Shaping a nanobody for a cupin surface

A helical leucine stands out on this target, met by several side chains of the starting nanobody in a site that spans helices, loops and strands. The target is a cupin type-2 domain-containing protein from Acetobacter pasteurianus. All structures and binding effects here, however plausible, are computed rather than measured.

Target sequence: MVRFSHVDPLELSLGRKVLSCLPTQGAIEIQHDSPDKMHNWHQHTTDETLIIVSGSLTFKWEGNERLCHPGDIVHLPKNIKHTSSAGSDGAVYLIAFQVLDNI

Starting nanobody: QVQLQESGGGLVQAGGSLRLSCAASGSTFSIFYAGWYRQAPGKEREQVAGILFDGIAAYADSVKGRFTISRDNDTVYLQMNSLKPEDTAVYYCAALGQFSQNKKLLYPYWGQGTQVTVSS

That leucine is target L19. Numbering runs sequentially along each chain, with no antibody scheme. Substitutions are always in the nanobody, and each mutant is built on and compared with the baseline, the best design so far.

1. Problem: What does Y33A+L96A do? Y33 in CDR1 hydrogen-bonds to the backbone of target S13 and G15 and touches them, L14 and L19. L96 in CDR3 rests on target L19 and L22. Solution: The mutant is predicted to bind far worse, and no reliable pose emerges. Two alanines probably leave the helical leucines uncovered, though the loss cannot be divided between them.

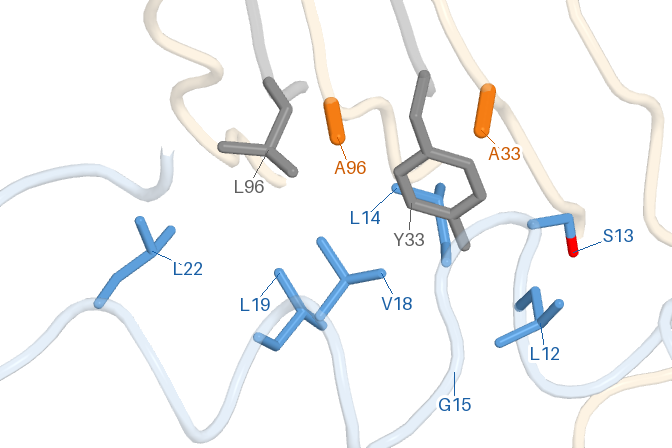
Y33A+L96A is shown near target G15, L19 and L22, with old side chains gray, new ones orange and target residues blue. Only one of the repeated predictions is pictured each time, with dashes for its possible hydrogen bonds; the text goes by what most predictions agree on, which may be fewer bonds.

2. Problem: How does I56R+A57Q fare in CDR2? Neither original residue touches the target steadily. Solution: The pair is superior by the score and joins the baseline. R56 lies against target L10 and hydrogen-bonds to the backbone of target V53, while Q57 grazes L10. Arginine's long stem and polar tip plausibly suit a spot offering both a greasy side chain and exposed backbone.

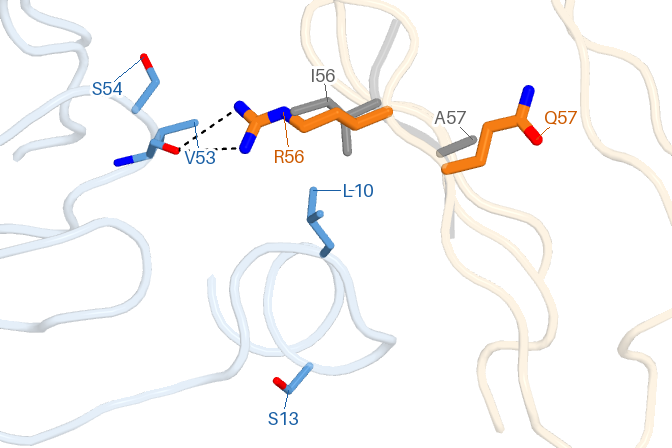
I56R+A57Q is shown beside target L10 and V53.

3. Problem: What comes of K104R+L105V in CDR3? K104 shares a backbone hydrogen bond with target I30, and L105 touches target A27 and E29. Solution: Predicted binding is worse. R104 keeps the backbone bond and adds a hydrogen bond to target Q31, but V105 touches only A27. Nanobody L96 gains target L22, while L106 loses target I28. Looser packing along the strand may outweigh the new bond in this setting.

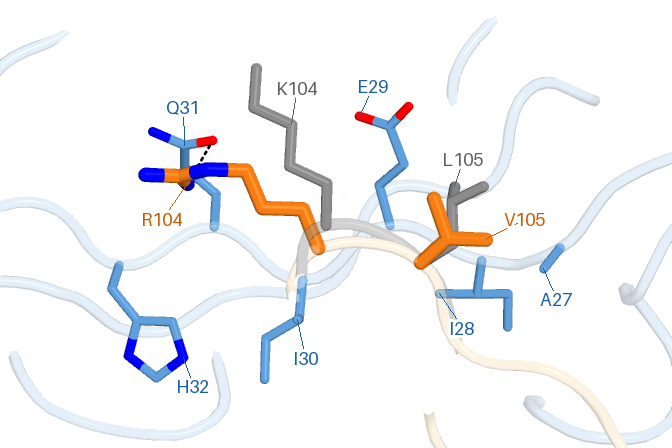
K104R+L105V is shown along target A27 to H32.

4. Problem: And L52F+K104R? L52 in CDR2 only brushes target P9, and K104 has its backbone bond to target I30. Solution: The score is about level, so the baseline stays. F52 reaches target L14 and V53, and R104 adds a salt bridge to target E29. Nanobody L96 trades target L19 for L22 and I28. The added contacts bring no net gain, and they do not reveal why.

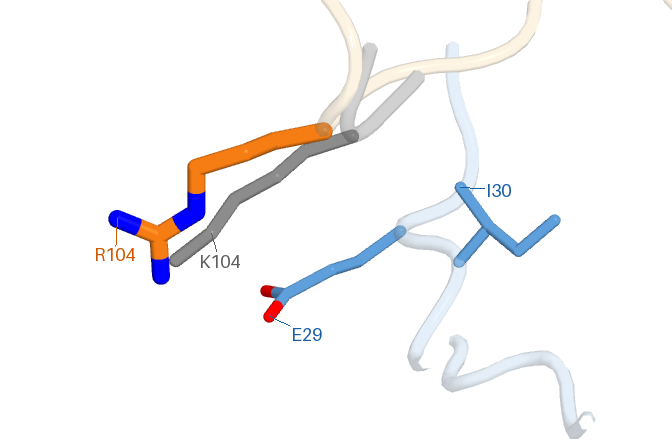
K104R is shown with target E29 and I30.

5. Problem: What happens to CDR1 with F32D+Y33V? F32 sits against target I30, V53 and L94, and Y33 against target G15 and L19. Solution: This mutant is inferior by the score. D32 finds no steady partner, V33 keeps only L19, and the pose shifts, with nanobody F53 moving onto target I30 and V53. A carboxylate is probably a poor match for this hydrophobic patch, although the smaller residue at 33 may also cost something.

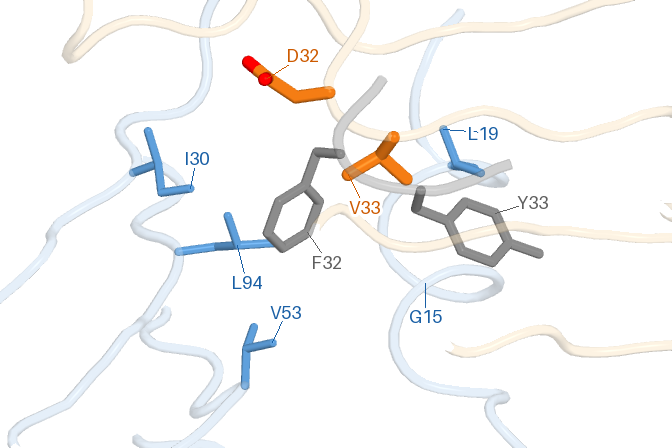
F32D+Y33V is shown with target G15, L19, I30, V53 and L94.

6. Problem: How does CDR3 respond to L105G+Y107N? L105 touches target A27 and E29, and Y107 also leans on A27. Solution: The mutant is predicted to bind far worse, with no dependable pose. Both substitutions remove hydrophobic surface, and glycine adds flexibility, so the loop may no longer settle beside the target strand.

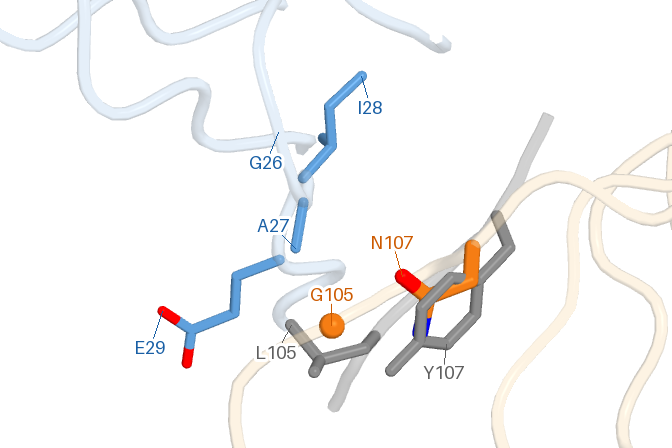
L105G+Y107N is shown beside target G26 to E29.

7. Problem: What is the effect of R56I+K104S? R56 touches target L10 and bonds to the backbone of target V53, while K104 pairs its backbone with target I30. Solution: By the score, it is inferior. S104 preserves the backbone bond, but I56 has no steady contact, and nanobody A58 loses target E11. This supports a role for R56 in mutant 2, without isolating it from the simultaneous loss of lysine.

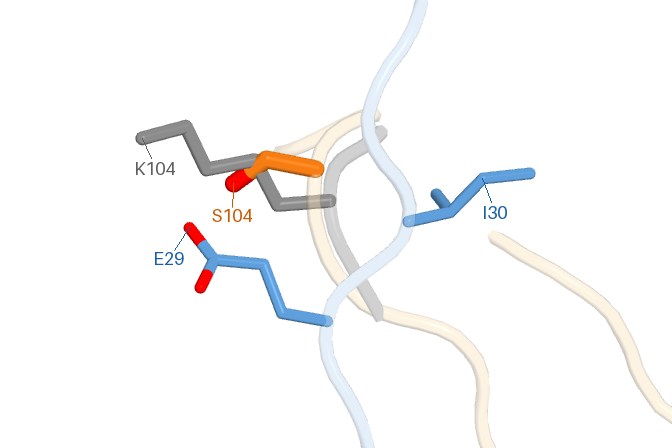
K104S is shown next to target E29 and I30.

8. Problem: Where does Y33L+A58W lead? Y33 covers target G15 and L19, and A58 in CDR2 touches target E11. Solution: The model predicts worse binding. L33 touches target G15, V18 and L19, and W58 spreads over target L12, G15 and L19. Meanwhile, framework Q47 moves from target L12 to R16, and nanobody L96 from target V18 and L19 to L22 and I28. The bulky tryptophan may be displacing existing contacts as it makes its own.

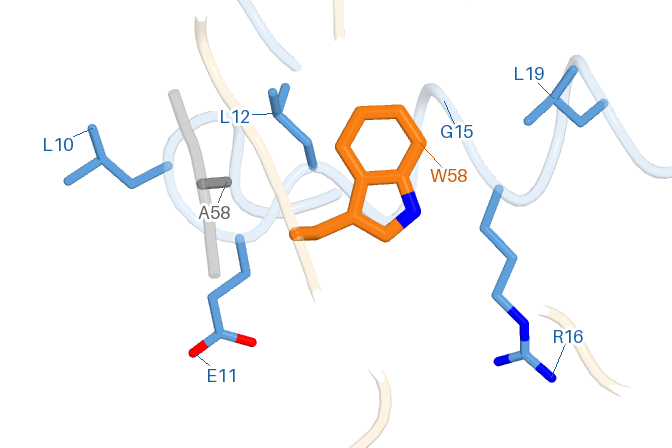
A58W is shown among target E11, L12, G15 and L19.

9. Problem: What about L52F+P108N? L52 just grazes target P9, and P108 in CDR3 touches target L22 and G26. Solution: This mutant is predicted to bind better, and both substitutions are carried forward. F52 nestles against target L14, G15, V18 and V53, and N108 retains L22. Nanobody F32 gains target V92, although Y37 loses target L19 and L96 loses target V18. The ring plausibly fills space between helix and strand, but L52F gave no net gain in mutant 4, so its partner substitution seems to matter.

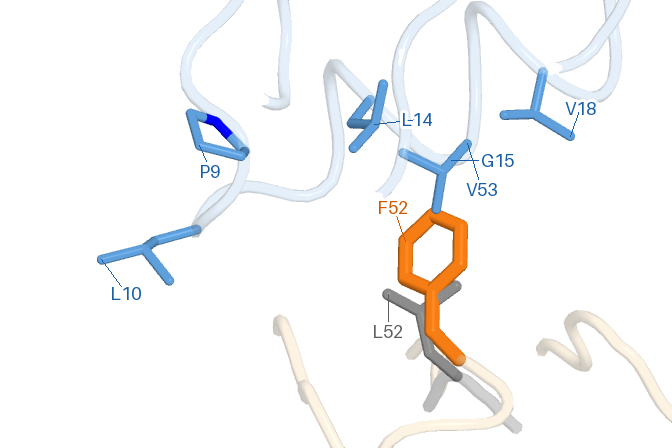
L52F is shown with target L14, G15, V18 and V53.

10. Problem: How does F53W+K104R compare? F53 in CDR2 rests on target V92. K104 now has both a salt bridge to target E29 and its backbone bond to target I30. Solution: The pair is inferior by the score. R104 keeps both interactions, and W53 touches target V53, S54 and V92, but nanobody F52 loses target G15. The larger ring may nudge its neighbor out of place.

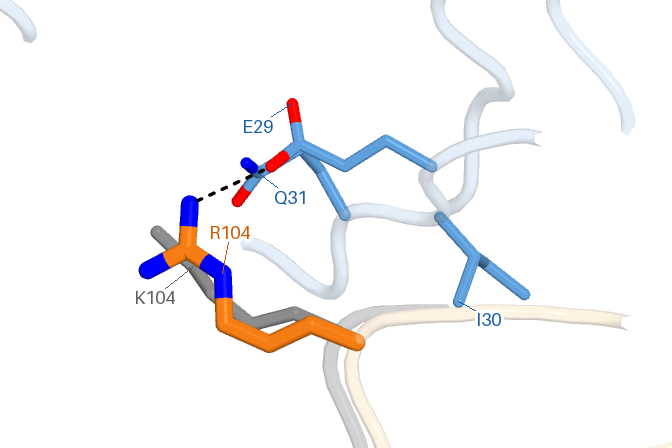
K104R is shown beside target E29, I30 and Q31.

11. Problem: What follows from F53M+A58S? F53 touches target V92, and A58 touches target E11 and L12. Solution: Predicted binding is far worse. S58 retains both contacts, but M53 has no steady partner. Nanobody F32 also loses target V92, and F52 loses target L14 and G15. The three phenylalanines may work as a cluster that flexible methionine cannot support, though serine's share is unknown.

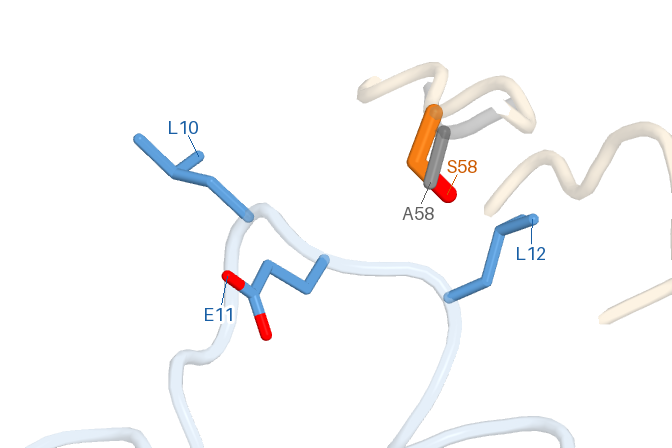
A58S is shown next to target L10, E11 and L12.

12. Problem: What does L96S+Y107M do? L96 lies on target L19 and L22, and Y107 on target A27. Solution: It is far inferior by the score, and the model finds no trustworthy pose. A small polar serine is probably poor cover for two leucines, and losing the ring at 107 may add to the damage.

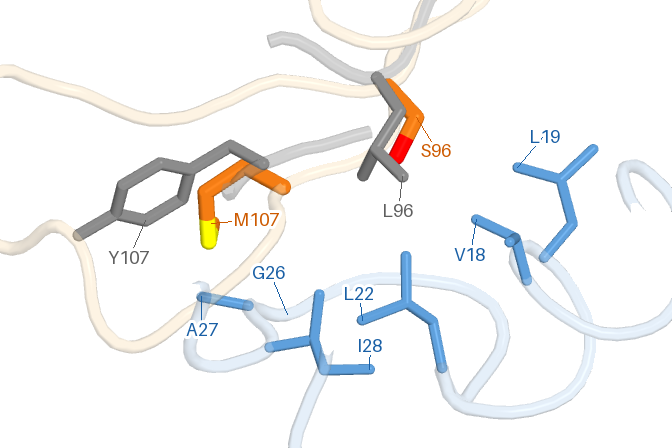
An overlay shows L96S+Y107M near target L19, L22 and A27.

13. Problem: How does CDR2 take R56M+A58W? R56 meets target L10 and the backbone of target V53, while A58 meets target E11 and L12. Solution: The mutant is predicted to bind far worse and has no convincing pose. Methionine cannot reproduce arginine's hydrogen bond, and tryptophan may crowd the site, as suspected in mutant 8.

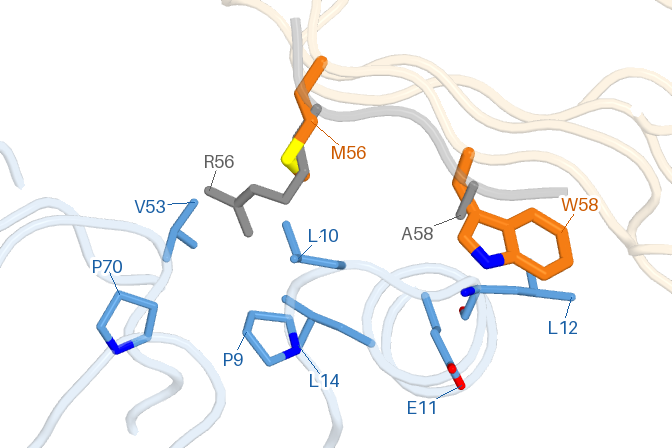
R56M+A58W is shown near target L10, E11, L12 and V53.

14. Problem: And A58G+L96G? A58 touches target E11 and L12, and L96 touches target L19 and L22. Solution: The result is far inferior by the score, with the pose left uncertain. Glycines strip packing from two parts of the interface and may loosen both loops. Every shrinking of L96 so far has gone this way, though always alongside another substitution.

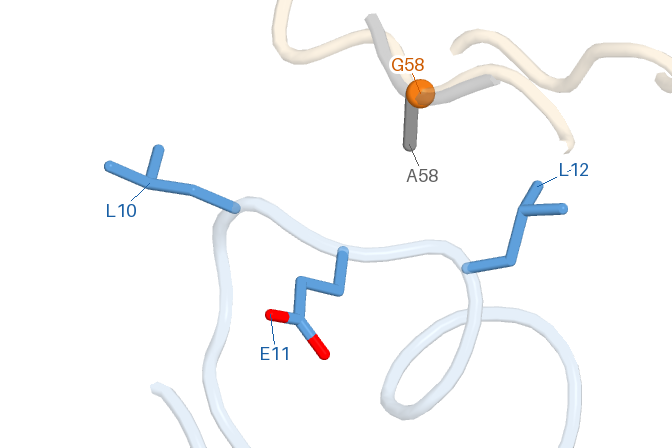
An overlay shows A58G beside target L10, E11 and L12.

15. Problem: What changes with G97P+K104R? Nanobody G97 in CDR3 has no steady contact, while K104 holds target E29 by a salt bridge and target I30 through the backbone. Solution: Binding is predicted to be better, and the pair enters the baseline. P97 skims target I30, and R104 gives up both of lysine's interactions to lie against target F97. Nanobody F32 trades target L94 for V18, Y37 regains target L19, and F53 gains target H32. L105 loses target E29, and L106 loses its backbone bond to target I28. Since K104R brought no gain in three earlier pairings, proline may be setting a loop shape in which arginine fits.

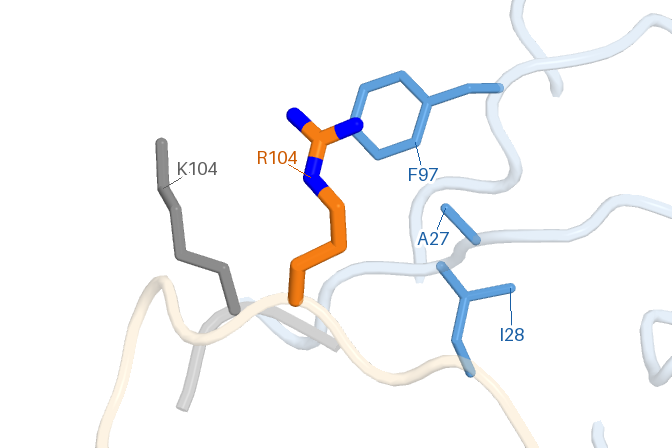
An overlay shows K104R with target A27, I28 and F97.

16. Problem: What is the outcome of Y33M+L96I? Y33 covers target G15 and L19, and L96 now touches target I28 and I30. Solution: The mutant is predicted to bind far worse, and no pose is reliable. Both replacements are hydrophobic, so greasiness alone seems insufficient. The flat ring, leucine's branching pattern or both may be needed.

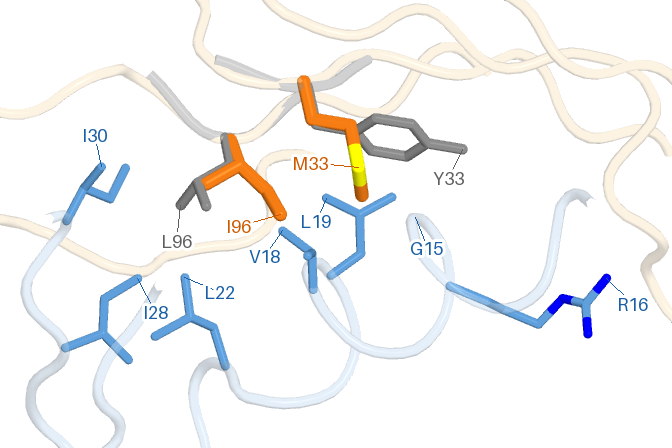
An overlay shows Y33M+L96I near target G15, L19, I28 and I30.

17. Problem: How does Q101K+L105V fare in CDR3? Q101 brushes target I30 and Q31, and L105 rests on target I28. Solution: It is superior by the score and becomes the baseline. K101 has no steady contact, but V105 touches target I28 and I30 and forms a backbone hydrogen bond with I28. Nanobody F32 regains target L94, while L96 loses target I30. Valine favors strand conformations and may suit the rearranged loop, unlike the loop of mutant 3, though a contribution from K101 cannot be excluded.

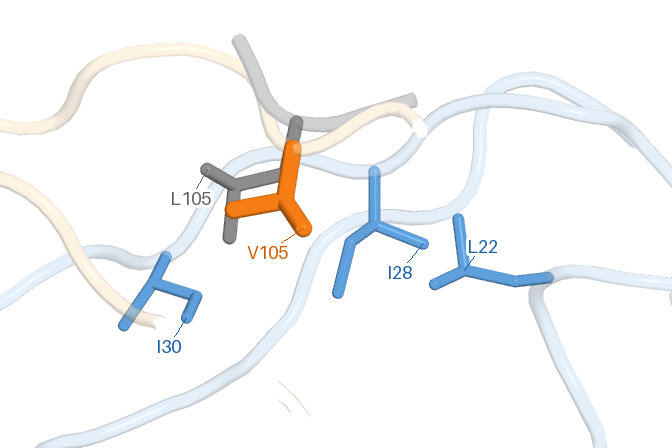
L105V is shown with target L22, I28 and I30.

Mutant 17 is the best design overall, carrying L52F+I56R+A57Q+G97P+Q101K+K104R+L105V+P108N. It is predicted to bind far better than the starting nanobody, and its interface is modelled with confidence.

Final nanobody: QVQLQESGGGLVQAGGSLRLSCAASGSTFSIFYAGWYRQAPGKEREQVAGIFFDGRQAYADSVKGRFTISRDNDTVYLQMNSLKPEDTAVYYCAALPQFSKNKRVLYNYWGQGTQVTVSS

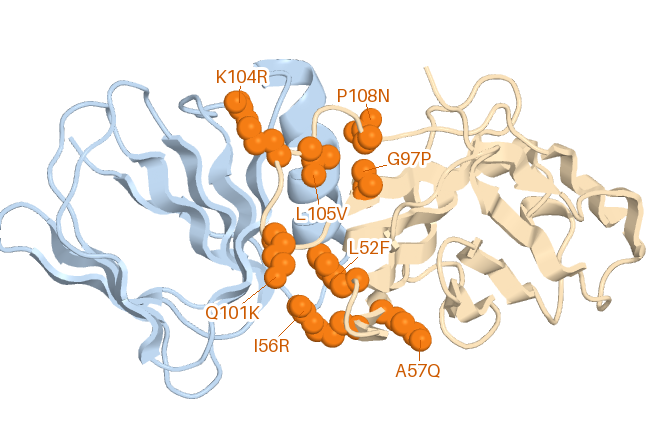
The final complex shows the target in pale blue and the nanobody in pale orange, with side chains that differ from the start as orange spheres.

What does this target want from a binder? The predictions favor a hydrophobic core of closely fitted shapes. Phenylalanines at nanobody positions 32, 52 and 53 together cover target L14, V18, I30, H32, V53, V92 and L94. Tyrosines at 33 and 37 meet target L19, and leucine at 96 spans target L22 and I28.

Around that core, they favor arginine at 56 to reach the backbone of target V53, and alanine at 58 beside target E11 and L12. In CDR3, proline at 97 with arginine at 104 is favored, and in that setting so is valine at 105, pairing with target I28. Nanobody Q98 hydrogen-bonds to target H32 and N108 to the backbone of target L19, completing the polar rim.

The predictions disfavor mutants with a charge at 32, tryptophan at 53 or 58, methionine at 53 or 56, glycine at 58 or 105, or any tested replacement of Y33, L96 or Y107. Because all substitutions came in pairs, these preferences describe combinations, and more contacts alone do not guarantee better predicted binding.